Scientist: The target is a Bacillus late competence development protein of the ComFB family: MLVNAKEAVMEELFNQYIDQLNMSCLCSRCKEDVLALALNAVKPKYVTDKSKLAYIKAELVDKQKNTSMLVTLAEAARRVNENPHCEQHKKGRG

The starting antibody Fv, numbered sequentially along each chain, is: VH: EVQLVESGGGLVQPGGSLRLSCAASGFTLSRYAMSWVRQAPGKGPEWVANIKPGGDRTHYVDSVKGRFTISRDNAKNSLYLQMNSLRAEDTAVYYCARENRYLTSFDYWGQGTLVTVSS VL: DIQMTQSPSSLSASVGDRVTVTCRASEFIILFLNWYQQKPGKAPKVLIYAADRLESGVPSRFSGSGSGTDFTLTISSLQPEDFATYYCQQTVKYPWTFGQGTKLEIK

This is the structural model for those sequences.
């Protein structure tokens, strides 16, 4: 019901530009650490109507051509690269 | 102080092989993406290959696929380019370059090693 | 492959001049555009990364601008050490590609 539209956008940017981030480790913990740092550094965009989510995500992706979310993501990746908190995956599938 | 020093260039006949080495110091090579970039006489640079951190994923320009192999040895802090089936058009100065971990630029380069492929 | 086209191929200028070099990408490359300076017998040296970010240690007379497909390198007051060849490079899609270069010569 309540979602932050920028979560999906930030994850899309991470996947699209993963090679440009040049991360030392691509495990799920390092990805989550990057996304958390990046999302905490931007103003959230909360919505309650999932039917509008795709429209809002498209608008945000188009505005990201102005690069601010991509730059924030790259800064987050750089910080994780400098001090990774990578741990073994928990046993089994989560 | 970051340094990159290439070696292994020389004169070779078409069809021959060479192995280029790049000794890195001042940083942990395994934490960075590394590239080979070549520059033919009188021409601009041409990216050849890279090796990414996190599982050593590799990429190549099409003209060298199947002939060149990029690799690294983390214990020796060294990058390599194995060049097989060399052709005249492979003649160039070959640079070892480090990819910046912030939006991918080549922030450090070696001075290059010359490869000449000639009969 | 993304083709990078620089203009002009060469230019002559005097010390103190303001010079501008352009770079056009054949596809949208967002901000993944770098500028390099190369002097004869030397490796290239990065000046600008991410379209408009100045590399540490590079003089502030160098600046970059542009986004998408059209990019510009500007030297606001040309110095004797700036006579070199300048290259743009994209890093959005493999293979990473460079422009053909702009040679800046003393008038």
């Amino acid at each position: 019901m309540l979602v932050n539209a920028k979560e999906a956008v930030m994850e899309e940017l991470f996947n699209q530009y993963i090679d440009q981030l040049n991360m030392s480790c691509l495990c799920s913990r390092c990805k989550e650490d990057v996304l958390a740092l990046a999302l905490n550094a931007v103003k959230p965009k909360y919505v309650t109507d999932k039917s509008k989510l795709a429209y809002i995500k498209a608008e945000l992706v188009d505005k990201q051509k102005n690069t601010s979310m991509l730059v924030t993501l790259a800064e987050a990746a750089r910080r994780v690269n400098e001090n990774p908190h990578c741990e073994q995956h928990k046993k089994g599938r989560g | 102080e970051v340094q990159l020093v290439e070696s292994g260039g020389g004169l070779v006949q078409p069809g021959g092989s060479l192995r280029l080495s790049c000794a890195a110091s001042g940083f942990t090579l395994s934490r960075y993406a590394m590239s080979w970039v070549r520059q033919a006489p009188g021409k601009g640079p041409e990216w050849v290959a890279n090796i990414k951190p996190g599982g050593d994923r590799t990429h190549y320009v099409d003209s060298v696929k199947g002939r060149f192999t990029i690799s690294r040895d983390n214990a020796k802090n060294s990058l390599y380019l194995q060049m097989n089936s060399l052709r005249a058009e492979d003649t160039a100065v070959y640079y070892c370059a480090r990819e910046n971990r912030y939006l991918t630029s080549f922030d450090y380069w070696g001075q290059g090693t010359l490869v000449t492929v000639s009969s | 492959d993304i083709q990078m086209t620089q203009s002009p191929s060469s230019l002559s200028a005097s010390v103190g001049d303001r010079v501008t070099v352009t770079c056009r990408a054949s596809e949208f490359i967002i901000l993944f555009l770098n500028w390099y300076q190369q002097k004869p017998g030397k490796a290239p040296k990065v000046l600008i990364y991410a379209a408009d970010r100045l590399e540490s240690g590079v003089p502030s007379r160098f600046s970059g601008s542009g986004s998408g497909t059209d990019f510009t390198l500007t030297i606001s007051s040309l110095q004797p050490e700036d006579f070199a060849t300048y290259y743009c490079q994209q890093t959005v899609k493999y293979p990473w590609t460079f422009g053909q270069g702009t040679k800046l010569e003393i008038k």

Every structure and shift in binding here comes from computation, not measurement.

Scientist: What is your verdict on heavy R31F+E99L+Y102E+T104V: help, hindrance or neither?

Colleague: A major hindrance, by prediction, and no reliable pose emerges. In CDR-H3, heavy E99 hydrogen-bonds to target N22, which leucine's side chain cannot do. Heavy Y102 lies against target A74, E75 and R78, where glutamate might be repelled by E75. Any of the four changes could be responsible.

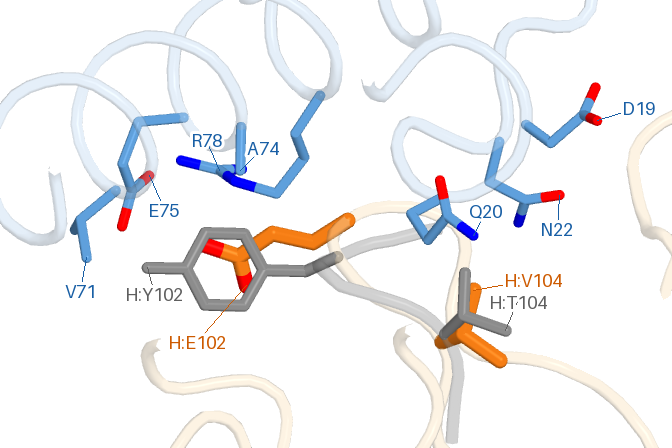
Heavy Y102E and T104V near target Q20, A74, E75 and R78, with old side chains gray, new ones orange and target residues blue. The close-ups each come from a single predicted structure, whose polar contacts are dashed; some don't hold up in repeat predictions, and the text doesn't count them.

Scientist: Is heavy H59Y+N100I a poorer binder than the parent, the best design so far?

Colleague: Yes, it is predicted to be far poorer, with no dependable pose. Heavy H59 only grazes target D19, while heavy N100 bonds to target N22 through its backbone. Branched isoleucine might distort that backbone.

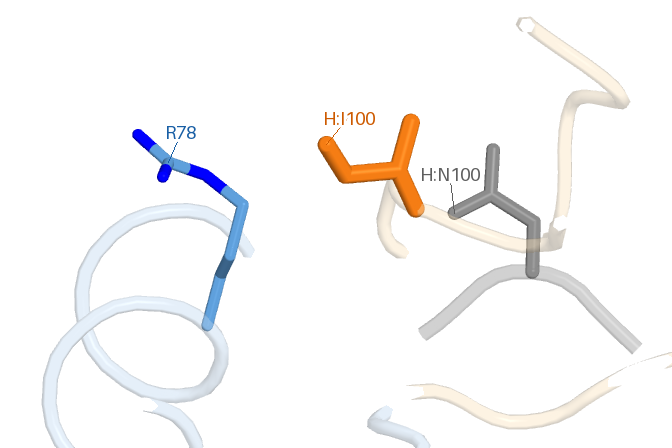
Heavy N100I with target R78.

Scientist: Does heavy N100R+L103F sacrifice binding strength?

Colleague: Yes, a great deal of predicted strength, and the placement is uncertain. Both side chains grow, possibly crowding CDR-H3 where heavy N100 meets target N22 and heavy L103 meets target A74.

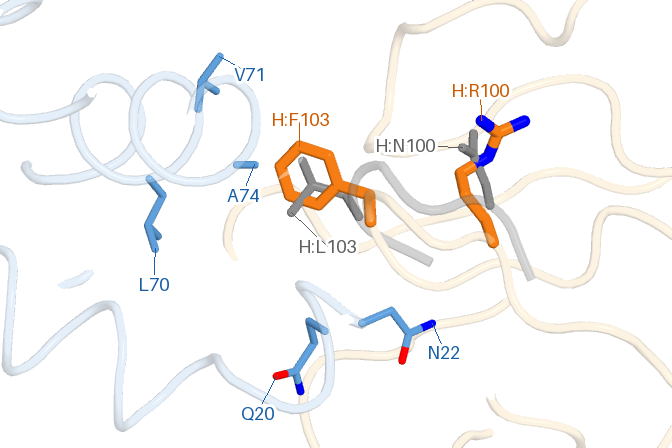
Heavy L103F and N100R near target N22, L70 and A74.

Scientist: Could heavy L103T + light I30L+T91N+Y94H weaken the interaction?

Colleague: Yes, it likely weakens it severely. The parent has heavy L103 against target A74, light I30 against target Y17, and light T91's backbone bonded to target Q20. Threonine offers less nonpolar surface than leucine, but without a trustworthy pose the cause stays open.

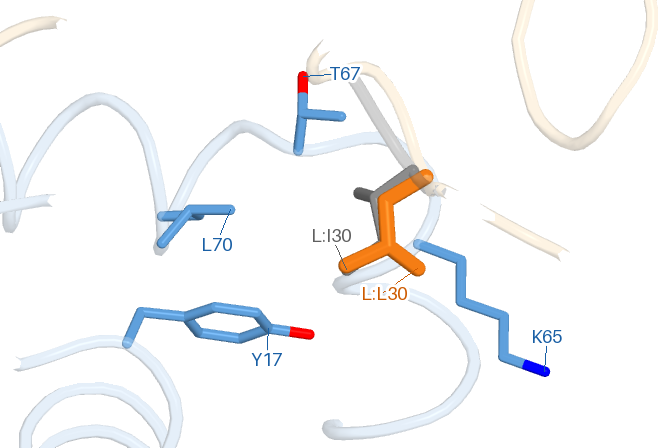
Light I30L, overlaid on the parent's pose, near target Y17, T67 and L70.

Scientist: How would you judge heavy R101Q + light L31I?

Colleague: A predicted help, so it becomes the parent. Heavy Q101 still rests against target N22 and N81, but bonds to the backbone of N22 instead of N81. Light I31 keeps leucine's contact with target T67. Elsewhere, light R53 gains a salt bridge to target E75, and heavy T104 a backbone bond to target Q20. The two changes share the credit.

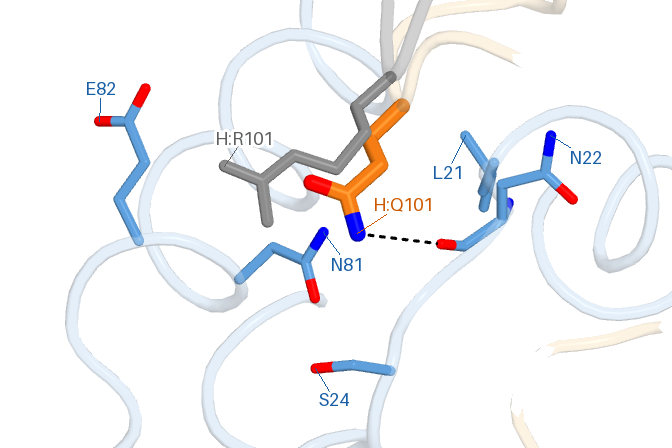
Heavy R101Q beside target N22, S24 and N81.

Scientist: Is heavy E99T + light F28T a poorer binder than this parent?

Colleague: Yes, poorer in the prediction. The shorter heavy T99 loses glutamate's hydrogen bond to target N22. In CDR-L1, light F28 lies against target K63 and Q64, while threonine makes no lasting contact. Both positions seem to need reach.

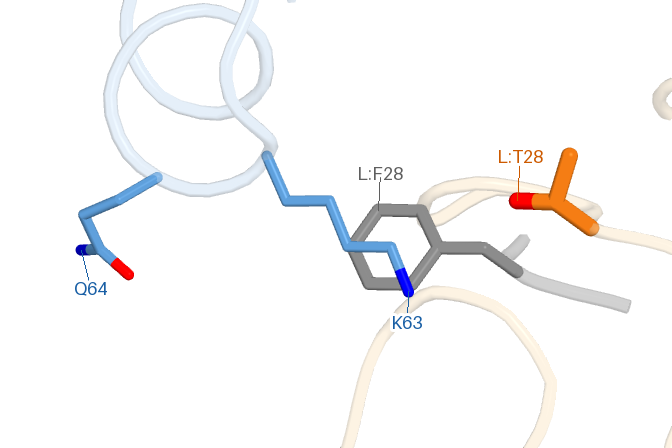
Light F28T beside target K63 and Q64.

Scientist: Does heavy S30E + light I30V+I31V+K93F cost binding strength?

Colleague: Yes, the expected loss is large. Light I30 spans target K63, T67 and L70, whereas the smaller valine settles against Y17 alone, which may loosen the fit. Light V31 keeps target T67, and neither heavy E30 nor light F93 engages the target steadily.

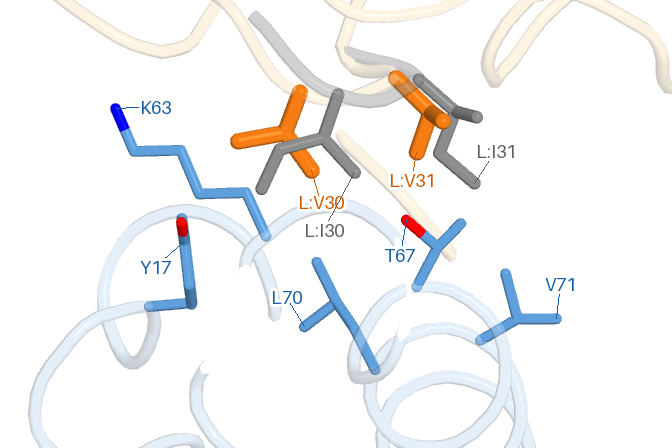
Light I30V and I31V near target Y17, K63, T67 and L70.

Scientist: Could heavy N100S+Y102F weaken the interaction?

Colleague: Unlikely; it should strengthen it, and this variant becomes the parent. Heavy S100 keeps the backbone bond to target N22. Heavy F102 covers target A74, E75 and R78 as tyrosine does, so the hydroxyl looks dispensable. Heavy R31 and Q101 gain hydrogen bonds to target S24, perhaps because the smaller side chains let the loops settle.

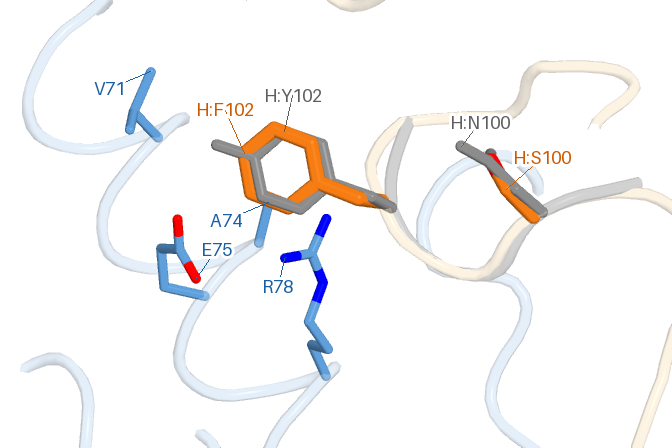
Heavy Y102F and N100S near target A74, E75 and R78.

Scientist: Your verdict on heavy R31K+T104A + light I30N+R53H?

Colleague: A predicted hindrance. Heavy K31 swaps bonds with target S24 and N81 for one with E82, and heavy A104 gives up bonds to target Q20 and N22. Light N30 trades packing against target K63 and L70 for a bond to Y17. Light H53 touches target V71 but loses the salt bridge to E75. The new contacts apparently fail to compensate.

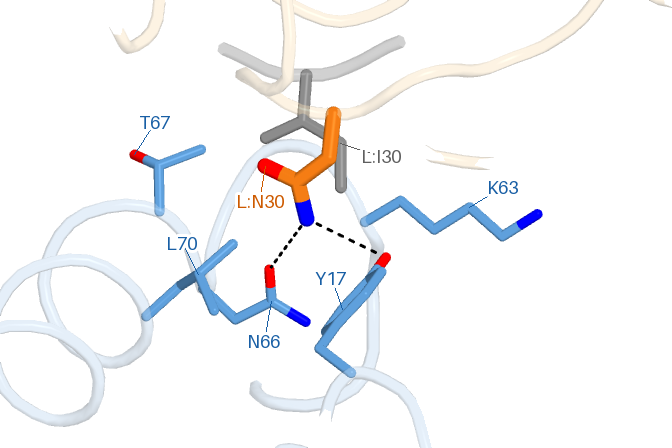
Light I30N near target Y17, K63 and L70.

Scientist: Is heavy R31K + light I30N alone a poorer binder than the parent?

Colleague: Yes, far poorer as modelled. Heavy K31 merely brushes target N81 and E82, and light N30 again turns to target Y17, suggesting that polar asparagine cannot replace isoleucine's packing. The pair suffices for a loss, though the contacts don't explain why it fares worse than the previous variant.

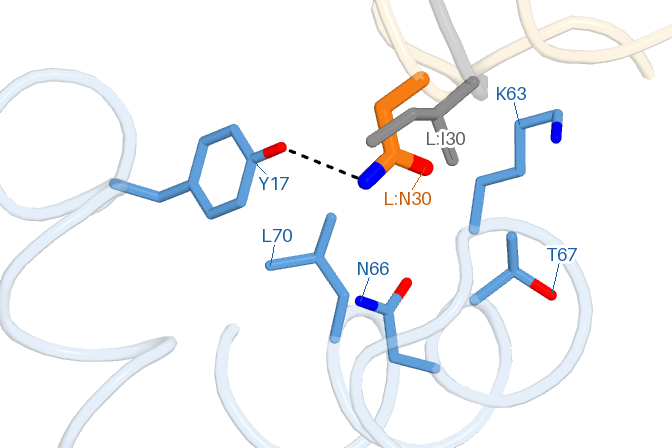
Light I30N with target Y17, T67 and L70.

Scientist: Does light I31D+F32L sacrifice strength?

Colleague: Yes, predicted strength drops sharply, and no convincing pose remains. Light I31 rests on target T67, and light F32 on target Y17, Q20 and L70. Burying aspartate's charge there could be costly, but its effect isn't separated from leucine's.

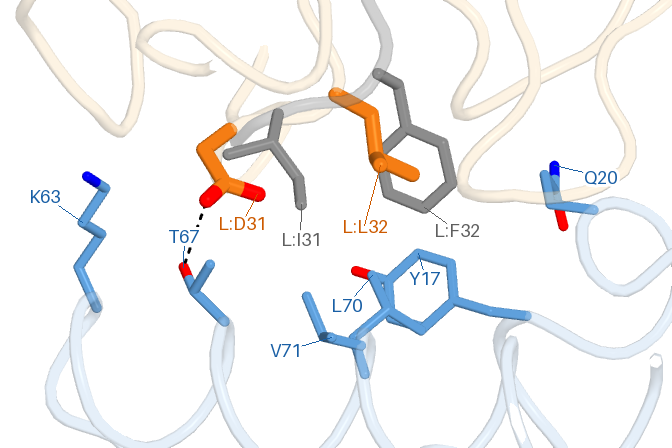
Light F32L and I31D near target Y17, Q20, T67 and L70.

Scientist: Might heavy S100P+L103I+T104D + light R53S weaken the interaction?

Colleague: Yes, probably greatly, and the pose is unresolved. In the parent, heavy S100, L103 and T104 make backbone bonds to target N22 or Q20. Proline lacks a backbone NH and restricts the loop, which could disrupt that arrangement. Serine also cannot replace light R53's salt bridge to target E75.

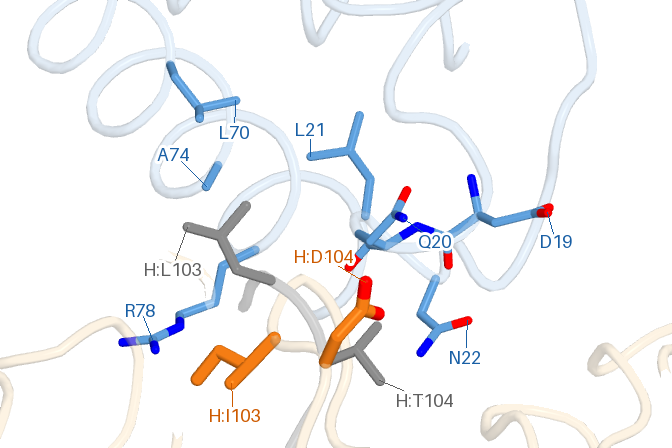
Heavy T104D and L103I, overlaid on the parent's pose, near target Q20, N22 and A74.

Scientist: Is heavy L103F + light I30T a help, a hindrance or neither?

Colleague: A large hindrance, computationally. Heavy F103 adds target V71 to its contacts with L70 and A74, but loses the backbone bond to Q20, so the ring may displace the loop. Light T30 only skims target Y17 and L70, where isoleucine sits against K63 and L70.

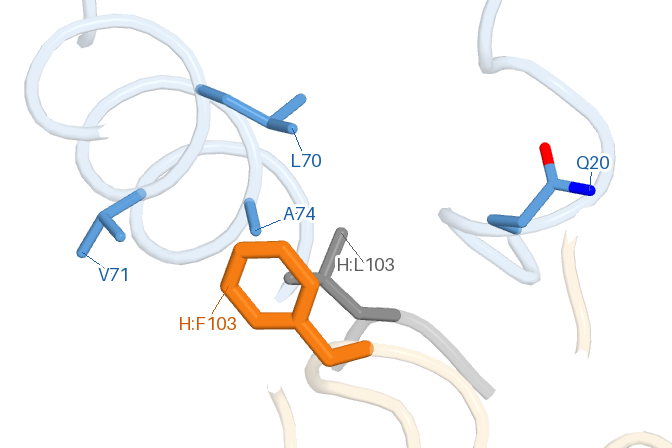
Heavy L103F among target Q20, L70, V71 and A74.

Scientist: Does heavy R31K + light F32Y bind more poorly than the parent?

Colleague: Yes, much more poorly, by prediction. Heavy K31 again lacks arginine's bonds to target S24 and N81. Light Y32 keeps target Q20 but leaves Y17 and L70, and heavy E99 loses its bond to target N22. Either change could be behind this.

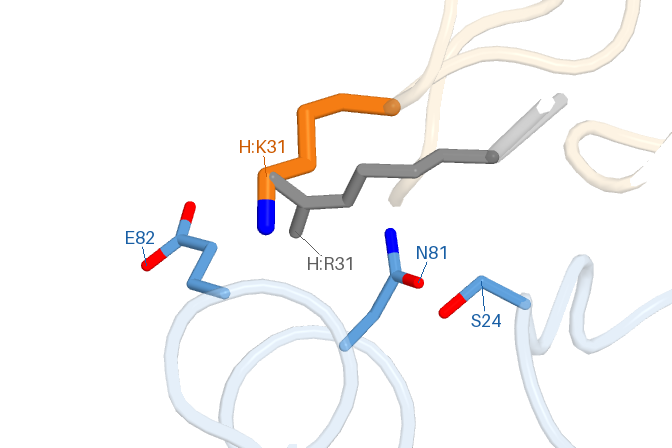
Heavy R31K near target S24, N81 and E82.

Scientist: Does heavy G55D+T104A + light F32L+V92L sacrifice strength?

Colleague: No, predicted strength improves, making this the parent. Heavy D55 reaches target L26, which glycine does not. Light L92 keeps its backbone bond to target Q20 and adds packing against Y17 and K63. Meanwhile, light L32 retains only target Q20, and heavy A104 gives up threonine's bonds. Heavy R31 gains a salt bridge to target E87, and heavy H59 a bond to target D19.

Longer light L92 may compensate for smaller light L32 at target Y17, though no change is isolated. Heavy T104A and light F32L also appear in losing variants, so context seems to matter.

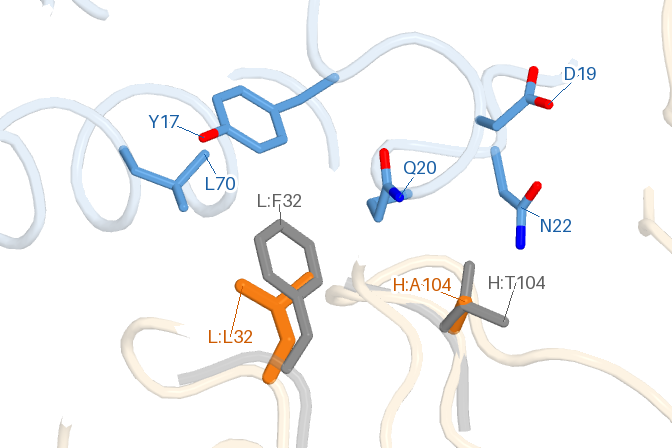
Heavy T104A and light F32L near target Y17, Q20, N22 and L70.

Scientist: Could heavy K52Y+Q101R + light I30S+R53K weaken the interaction?

Colleague: Yes, it likely weakens it substantially. Heavy Y52 keeps target D19 but loses lysine's bond to N22, while heavy R101 adds a bond to target N81. Light S30 hardly reaches the surface isoleucine covers, target Y17, K63, T67 and L70. Light K53 meets target V71 instead of pairing with E75, so charge alone seems insufficient.

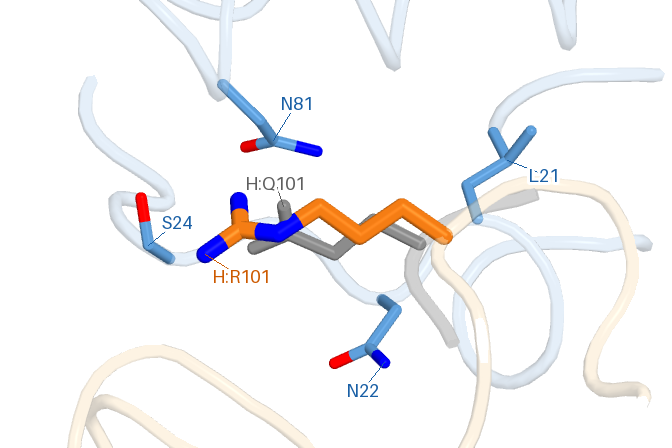
Heavy Q101R beside target N22, S24 and N81.

Scientist: And your verdict on heavy E99Q+L103D?

Colleague: A severe predicted hindrance, without a credible pose. Glutamine removes the charge from heavy E99, a partner of target N22. Aspartate puts a charge where heavy L103 meets nonpolar target A74, plausibly a poor match.

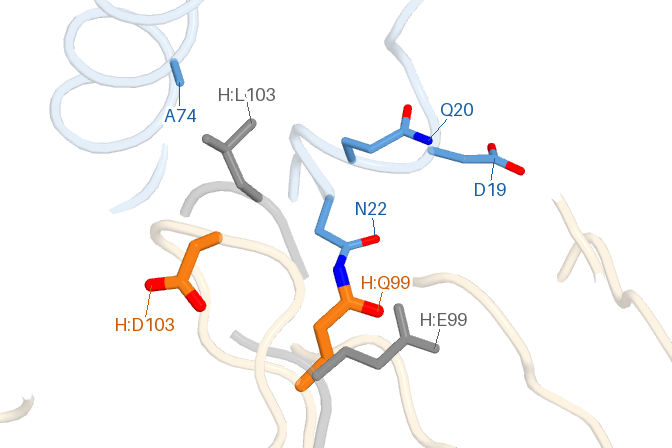
Heavy L103D and E99Q, overlaid on the parent's pose, near target Q20, N22 and A74.

Scientist: Which design is best overall?

Colleague: The one carrying heavy G55D+N100S+R101Q+Y102F+T104A + light L31I+F32L+V92L. It is predicted to bind far better than the start, with a confidently modelled interface: VH: EVQLVESGGGLVQPGGSLRLSCAASGFTLSRYAMSWVRQAPGKGPEWVANIKPGDDRTHYVDSVKGRFTISRDNAKNSLYLQMNSLRAEDTAVYYCARESQFLASFDYWGQGTLVTVSS VL: DIQMTQSPSSLSASVGDRVTVTCRASEFIIILLNWYQQKPGKAPKVLIYAADRLESGVPSRFSGSGSGTDFTLTISSLQPEDFATYYCQQTLKYPWTFGQGTKLEIK

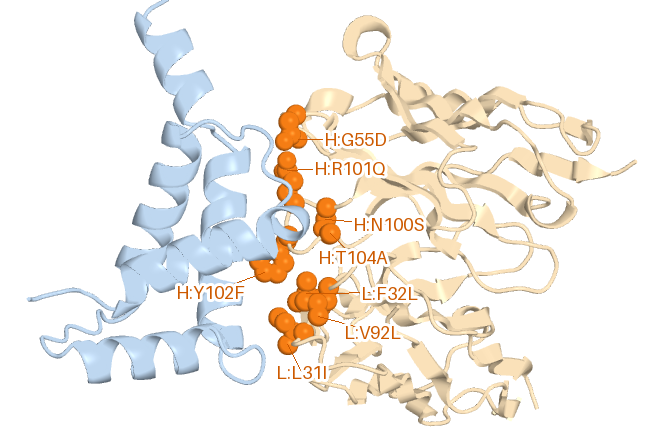
The final complex, with the target pale blue, the binder pale orange and side chains that differ from the start as orange spheres.

Scientist: So what does this target want from a binder?

Colleague: The predictions favor polar partners around target D19, Q20 and N22. Heavy K52, R57 and H59 and light Y94 engage D19. The backbones of heavy L103 and light T91 and L92 hold Q20, while heavy K52, E99 and a small residue at heavy 100 bond to N22.

Along the target's helices they favor well-fitted nonpolar side chains: light F28 at K63 and Q64, light I30 and L92 around Y17 and K63, light I31 at T67, and heavy F102 and L103 around A74. Arginines at heavy 31 and light 53 pair with target E87 and E75.

They disfavor smaller or polar residues at light 30, bulk or proline at heavy 100, and replacing heavy R31, E99, L103 or light R53. Since every variant combines changes, these preferences remain inferences.